Interviewer: A tyrosine sits on a loop of our target, beside a proline, with lysines nearby. The protein is a DUF488 domain-containing protein from Methanobacterium, possibly just one domain of it.

The target sequence is: MNQQVFTIGHSNHLFRAFLELIHKNNINMVVDVRTSPYSKYSPHFNKKPLMKTLEESEIDYVYLGNKIGGKPRDKKFYHEDQLQYHLLEKDEKYQKGLQELVELIPNNTLVLMCSEENPYHCHRHHLISQSLLKKGYSITHIRGNGTLEKVANDYQARLF

The starting minibinder, 86 residues long, is: MEKIRNLTPEEFAEQVVEVFKWGDIPVDDLGAAQKEAQEAIDRMKEYFDAPDIKSPEFKAALEKAMKEDPDLSPEAYEMLKKIFLQ

Here is the predicted structure of the unmutated complex.
């Protein structure tokens, strides 16, 4: 059973640089958590080209951004145009997507991918990672320079 | 990685549809939409070897991809037709 889950932002990496970060950490599955799996400026990370290129590198691709993405359309999750993660976390679609993610973990070394390089500005840290930490998983953010940042306790970090 | 992926007409057509689904294409201004679409295509060609957008193979693939995409807005559909299928 693998208790560790990685996260990464694709940013504007060349695909080879992205793949090196993936391989360095023995990741065999990319879980795309972008609500819109599209990048105007880095089109090699658009869903279909990305999925095919990962497949050629024997890395599985799973899209869950439709359920656990960071930009839901329903206004009920927002207060004054700011997404409220505690409301989204209670949502039935989010919980179903989270369960689908959890079911992948025992048989895979997976990375949650969104576009933003900085995890601390992204739902992958503030929503999905927090949900997984509550379930007892370990979370490690892969930074663009290859540095690994293990998440100890986001609740305490946010008190200041 | 230096390797440029060769896109089939079908794969390239799907990418062009994605531009109109997620890109900020001005669907009420043909000239502006043509310019934005060309910029997105030029950006794709930095990463992919893609078929000629004027080829019959691309045009057929594009028409199919447009008709099969349930999330493509009617306005984006009409603009795609104007730009690529005239």
């Amino acid at each position: 059973m693998n208790q560790q889950v990685f996260t990464i932002g694709h940013s504007n990496h060349l695909f080879r640089a992205f793949l090196e970060l993936i391989h360095k950490n023995n990741i065999n599955m990319v879980v795309d958590v972008r609500t819109s799996p599209y990048s105007k400026y880095s089109p090699h990370f658009n869903k279909k080209p990305l999925m095919k290129t990962l497949e050629e590198s024997e890395i599985d691709y799973v899209y869950l951004g439709n359920k656990i993405g960071g930009k839901p359309r329903d206004k009920k999750f927002y207060h004054e145009d700011q997404l409220q993660y505690h409301l989204l976390e209670k949502d039935e679609k989010y919980q179903k997507g989270l369960q689908e993610l959890v079911e992948l973990i025992p048989n895979n070394t997976l990375v949650l991918m969104c576009s933003e390089e900085n995890p601390y500005h992204c739902h992958r840290h503030h929503l999905i990672s927090q949900s997984l930490l509550k379930k007892g998983y370990s979370i490690t953010h892969i930074r663009g320079n290859g540095t690994l940042e293990k998440v100890a306790n986001d609740y305490q970090a946010r008190l200041f | 990685m230096e390797k440029i992926r060769n896109l089939t007409p079908e794969e390239f057509a799907e990418q062009v549809v994605e531009v109109f689904k997620w890109g900020d294409i001005p669907v009420d201004d043909l000239g502006a939409a043509q310019k934005e679409a060309q910029e997105a295509i030029d950006r794709m060609k930095e990463y992919f070897d893609a078929p000629d957008i004027k080829s019959p193979e691309f045009k057929a693939a594009l028409e199919k991809a447009m008709k099969e995409d349930p999330d493509l807005s009617p306005e984006a559909y009409e603009m795609l037709k104007k730009i690529f299928l005239q």

What kind of evidence do we have?

Designer: Every structure and binding effect here is a computed estimate that only experiments could confirm. Each step is compared with the working design, the best so far.

Interviewer: We begin with E14K. The binder's Glu14, in helix 1, forms a salt bridge with target Lys48.

Designer: That is a predicted loss, and no reliable pose emerges. Reversing the charge probably turns attraction to Lys48 into repulsion. Glu14 stays.

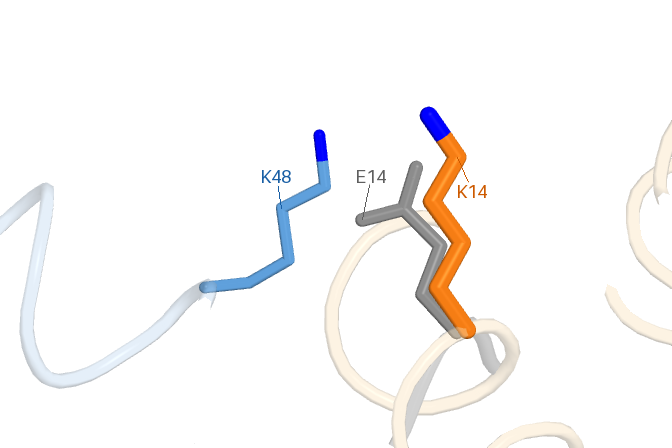
E14K beside target Lys48, with the old side chain gray, the new one orange and target residues blue. Dashes in these pictures mark polar contacts in a single prediction; the description keeps to bonds found in a majority of the models.

Interviewer: What about I4L? The binder's Ile4, in a loop, has no consistent target contact.

Designer: It ranks about the same. Leucine reaches target Phe15 and His44, but binder Phe48 leaves target Pro43, so the changes may cancel. Ile4 remains.

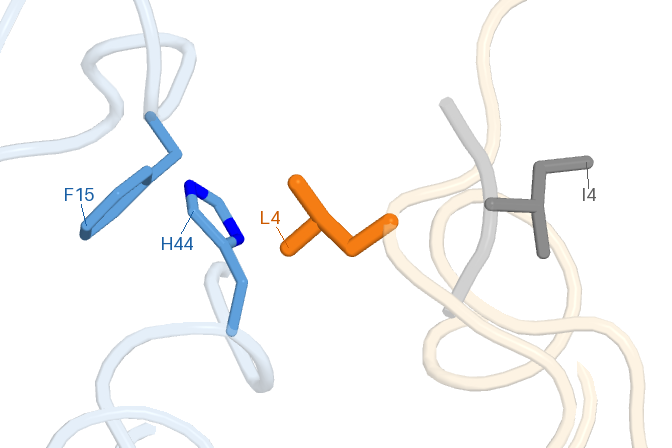
I4L with target Phe15 and His44.

Interviewer: Next is W22T. Binder Trp22, in helix 1, lies against the target loop of Ser36, Pro37 and Tyr38.

Designer: The design ranks worse and has no dependable placement. Threonine is probably too small to replace a broad ring across that loop, so tryptophan stays.

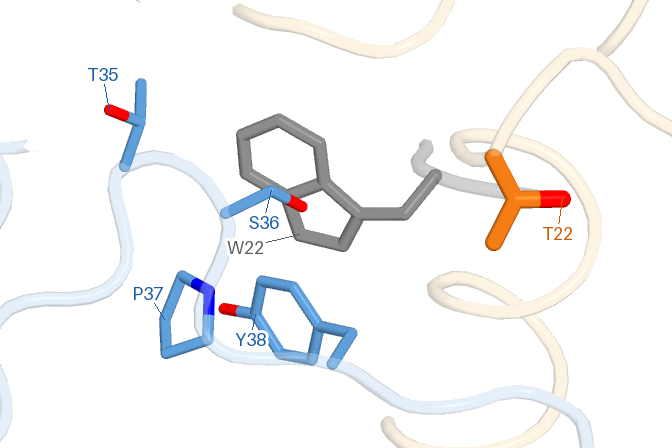
W22T with target Ser36, Pro37 and Tyr38.

Interviewer: And F48L? The binder's loop residue Phe48 touches target Pro43, His44 and Pro49.

Designer: The modelled interaction is essentially unchanged. Leucine keeps only Pro49, while binder Val19 picks up target Tyr38. The ring seems dispensable here, but the swap is not adopted.

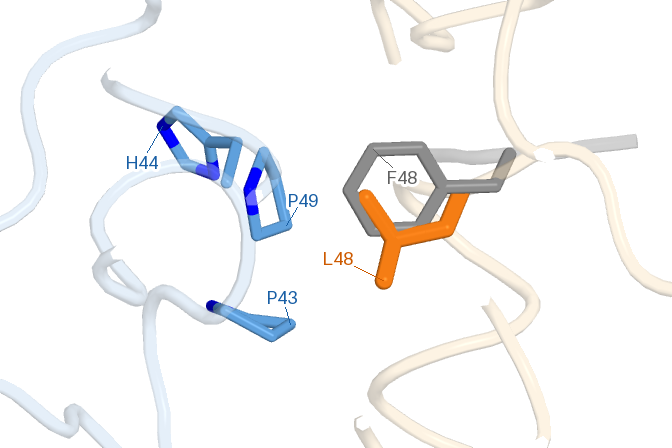
F48L with target Pro43, His44 and Pro49.

Interviewer: Now R5A. Binder Arg5, in a loop, makes a salt bridge with target Glu56 and lies against target Lys52.

Designer: This is a large predicted gain, and it becomes the working design. Alanine only grazes target Thr53, but binder Asn6 gains a backbone hydrogen bond to Lys52, and binder Glu39 pairs with target Lys40. Removing a bulky positive group beside Lys52 apparently outweighs losing the salt bridge.

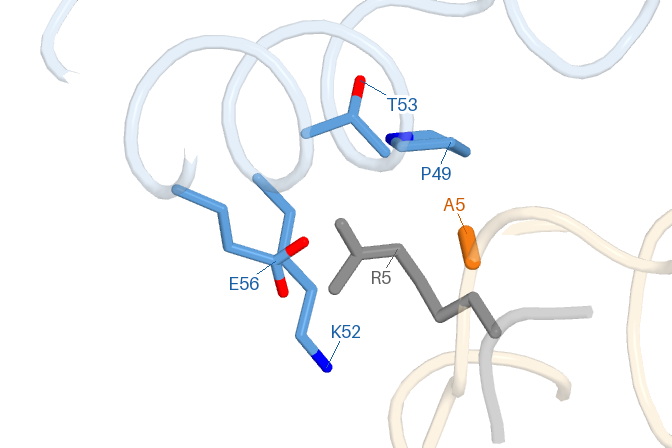
R5A with target Lys52, Thr53 and Glu56.

Interviewer: How does I4L fare on that design, where binder Ile4 now rests on target Phe15 and His44?

Designer: It ranks lower. Leucine touches the same residues, but binder Glu39 loses target Lys40, and binder Arg43 loses its hydrogen bond to the backbone of target Tyr41. The different branching may nudge the binder's seating. Ile4 stays.

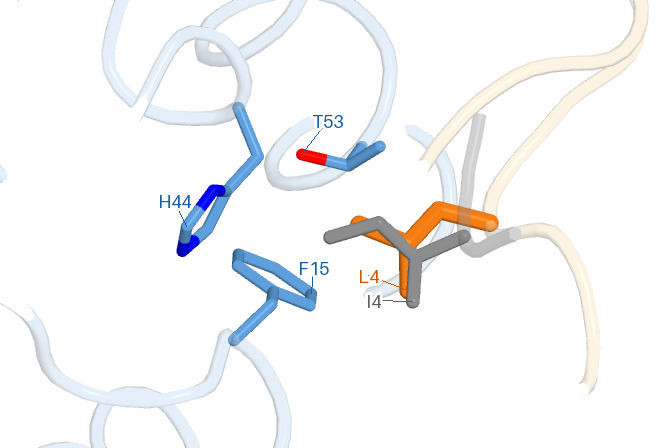
I4L with target Phe15, His44 and Thr53.

Interviewer: Then Q15M. The binder's Gln15, in helix 1, hydrogen-bonds to target Asn46 and touches target Pro49.

Designer: That variant is predicted to bind more weakly and is set aside. Methionine keeps Pro49 but loses the hydrogen bond, and the same links from binder Glu39 and Arg43 disappear. Those polar losses may be the cost in this setting.

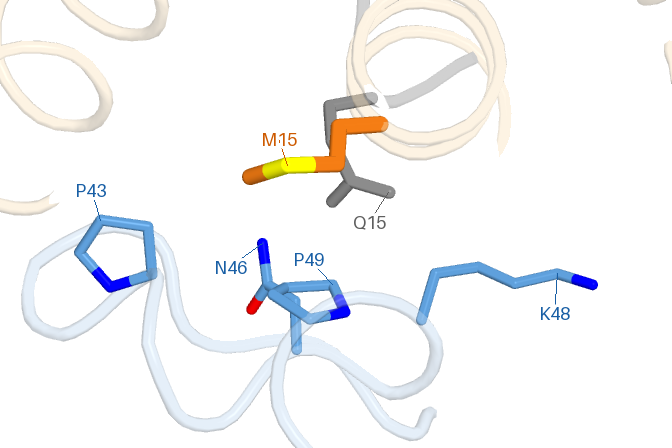
Q15M with target Asn46 and Pro49.

Interviewer: Consider I4A/R43F/F48Y. Binder Ile4 contacts target Phe15 and His44. Binder Arg43, in helix 2, touches target Tyr41 and Pro43 and bonds to the Tyr41 backbone. Binder Phe48 covers target Pro43, His44 and Pro49.

Designer: The combination ranks worse and is dropped. Ala4 merely brushes target His44 and Thr53. Phe43 meets target Lys40, Tyr41 and Pro43 without the hydrogen bond. Tyr48 keeps Pro49 and bonds to the Pro43 backbone. Lost packing at binder position 4 could matter, but no swap is isolated.

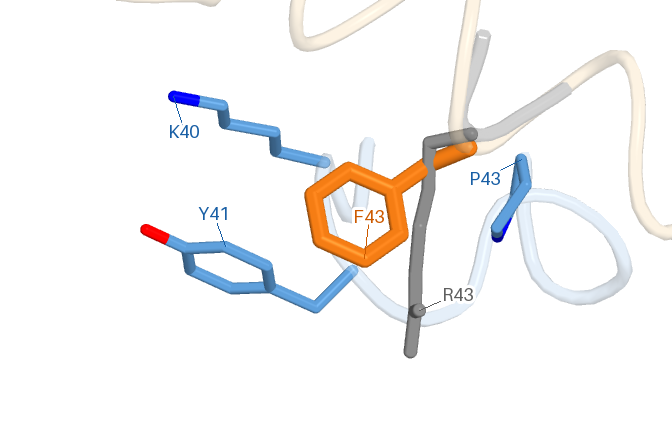
R43F with target Lys40, Tyr41 and Pro43.

Interviewer: What of I4L/Q15M/M66I? Binder Ile4 still touches target Phe15 and His44, and binder Gln15 meets target Asn46 and Pro49. Binder Met66, in helix 3, has no lasting target contact.

Designer: Together they rank higher, and all three carry forward. Leu4 keeps the same partners, Met15 lies on target Lys48 and Pro49, and Ile66 stays off the interface. Binder Ala5 and Leu7 settle against target Lys52, and binder Glu18 bonds to the Lys48 backbone. Meanwhile binder Asn6 loses its bond to Lys52, and binder Glu36 and Glu39 release target Lys40.

I4L and Q15M each ranked worse alone, so context matters. Ile66 might adjust the binder's internal packing, but it never appears alone and cannot take the credit.

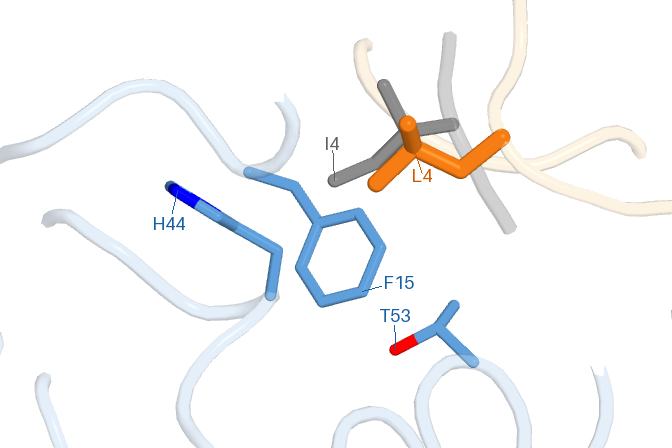
I4L with target Phe15, His44 and Thr53.

Interviewer: W22T comes up on this design too, with binder Trp22 still across target Ser36, Pro37 and Tyr38.

Designer: The modelled interaction gets much weaker. Threonine retains only Tyr38, the binder shifts, and its Arg43 leaves target Lys40 and Tyr41. Contacts gained elsewhere do not compensate. Both threonine variants suggest that the tryptophan anchors the pose, and it stays.

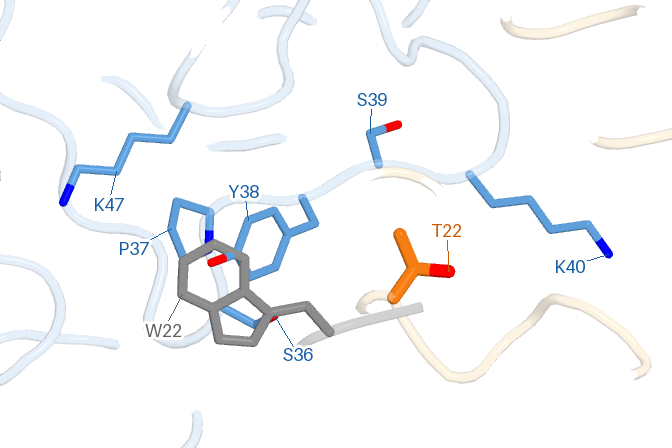
W22T with target Ser36, Pro37 and Tyr38.

Interviewer: Take A5K/M15Q/R43A. Binder Ala5 touches target Lys52, and binder Met15 touches target Lys48 and Pro49. Binder Arg43 lies on target Tyr41 and Lys40, close to that lysine's positive charge.

Designer: It ranks far lower, so none is kept. Lys5 puts positive charge back beside Lys52, Gln15 keeps only Pro49, and Ala43 only Tyr41. Binder Leu7 and Glu11 stop packing against Lys52, and binder Glu18 loses its backbone bond. Repulsion would fit the R5A result, though the other swaps may contribute.

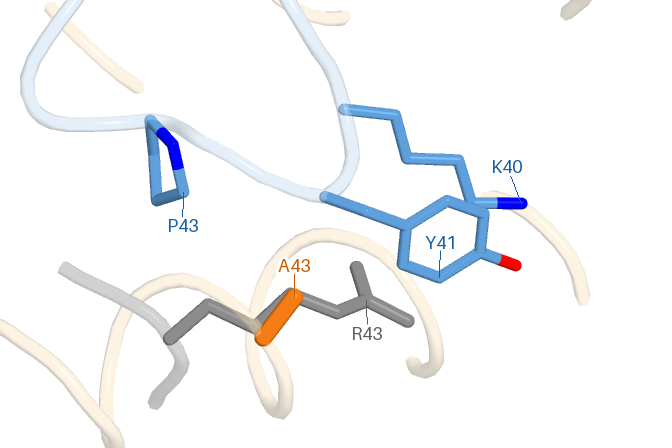
R43A with target Lys40, Tyr41 and Pro43.

Interviewer: And A5S/M15L/A40E? Binder Ala5 and Met15 have those same partners, while binder Ala40, in helix 2, just skims target Tyr38.

Designer: A large predicted loss, so the working design stands. Ser5 touches target Lys52 and hydrogen-bonds to target Glu56. Leu15 meets target Asn46 and Pro49. Glu40 bonds to Tyr38 and touches target Lys40. But binder Leu7 leaves Lys52, and binder Glu18 leaves target Lys48. The new bonds may come at the expense of overall fit, with no single swap clearly responsible.

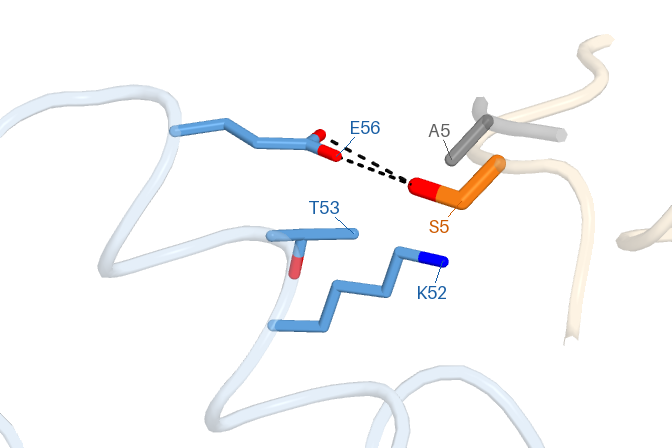
A5S with target Lys52, Thr53 and Glu56.

Interviewer: What happens with V19D? Binder Val19, in helix 1, sits against target Tyr38.

Designer: It is predicted to bind more weakly. Aspartate keeps that contact and adds a hydrogen bond to Tyr38, yet binder Leu7 and Glu18 again lose target Lys52 and Lys48. Partly burying a charge beside the ring probably costs more than the bond returns. Valine stays.

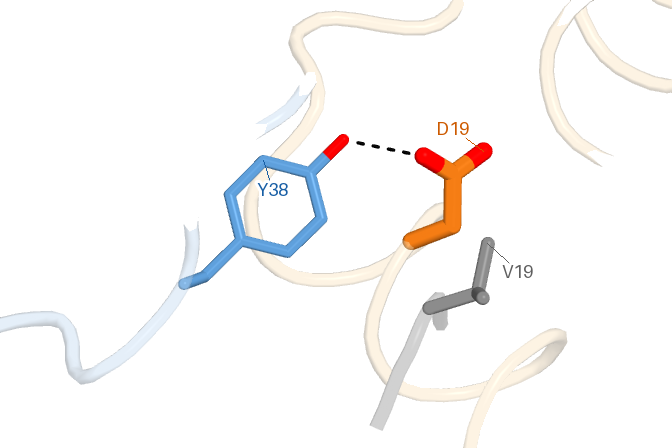
V19D with target Tyr38.

Interviewer: How about A40L, at the binder alanine that hardly reaches target Tyr38?

Designer: That ranks far worse and is dropped. Leucine contacts target Lys40, while binder Arg43 loses touch with it and binder Glu36 regains a salt bridge to it. The contacts alone do not explain so large a drop. Since the design with glutamate here also ranked far worse, room may be limited.

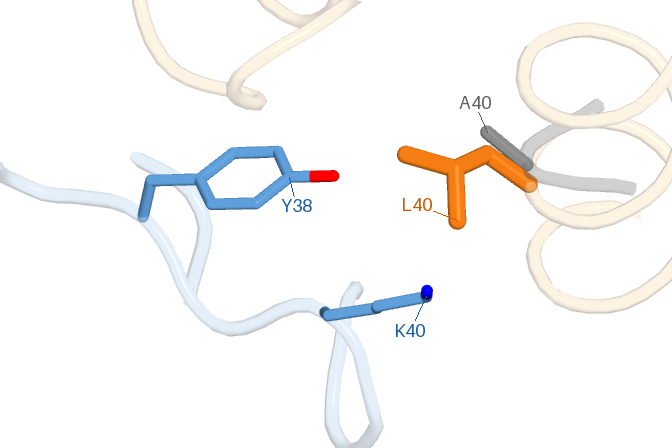
A40L with target Tyr38 and Lys40.

Interviewer: Now M44Y. Binder Met44, in helix 2, makes only glancing contact with target Pro43.

Designer: The design is predicted to bind much more tightly, and the swap is kept. Tyrosine rests on Pro43 and hydrogen-bonds to target Asn46, while binder Trp22 adds contact with target Lys47. Aromatic rings pack well against proline, and the hydroxyl probably suits an asparagine that binder Met15 does not hydrogen-bond to.

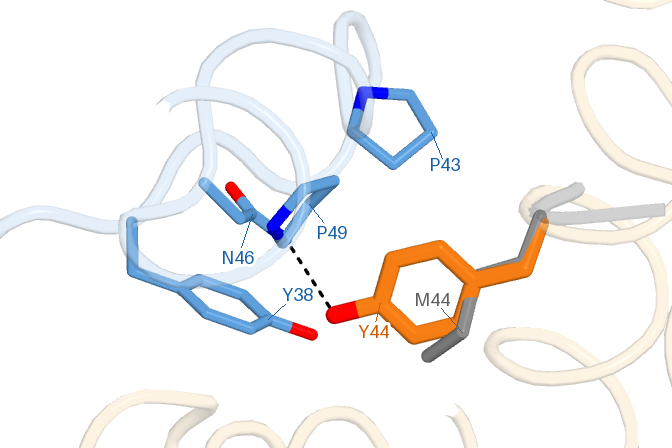
M44Y with target Pro43 and Asn46.

Interviewer: Which design comes out best overall?

Designer: That one, carrying I4L/R5A/Q15M/M44Y/M66I. It ranks far better than the start, and its interface is predicted with confidence.

Its sequence is: MEKLANLTPEEFAEMVVEVFKWGDIPVDDLGAAQKEAQEAIDRYKEYFDAPDIKSPEFKAALEKAIKEDPDLSPEAYEMLKKIFLQ

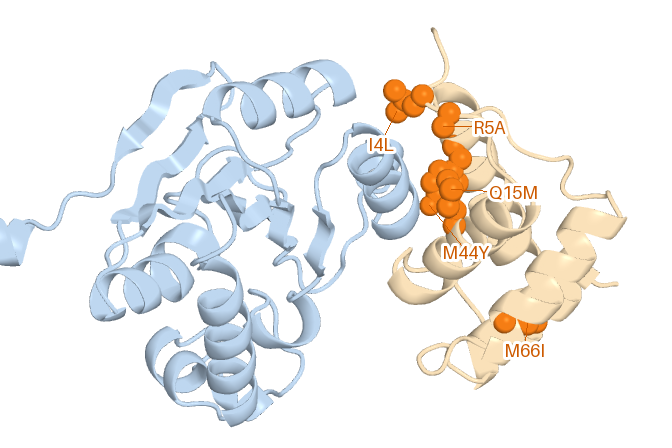
The final complex, with the target pale blue, the binder pale orange and side chains that differ from the start as orange spheres.

Interviewer: So what does this target want from a binder?

Designer: The predictions favor a broad aromatic, Trp22, across the target's Ser36 to Tyr38 loop, with nonpolar Val19 beside it. They favor Tyr44 on the binder, reaching target Pro43 and Asn46, while binder Tyr47 covers Pro43 and target His44. The target's lysines suit acidic partners: binder Glu14 at Lys48, supported by binder Glu18, and binder Glu11 at Lys52.

Binder positions 5 and 40 do best with alanine among the residues tried. Binder Leu4 and Met15 supply nonpolar packing, but are favored only in combination with Ile66, and binder position 48 tolerates leucine in the starting design.

The predictions argue against positive charge facing target Lys48 or Lys52, shrinking binder Trp22, charging binder position 19 or enlarging binder position 40. They also caution against adding a hydrogen bond at the cost of the surrounding fit.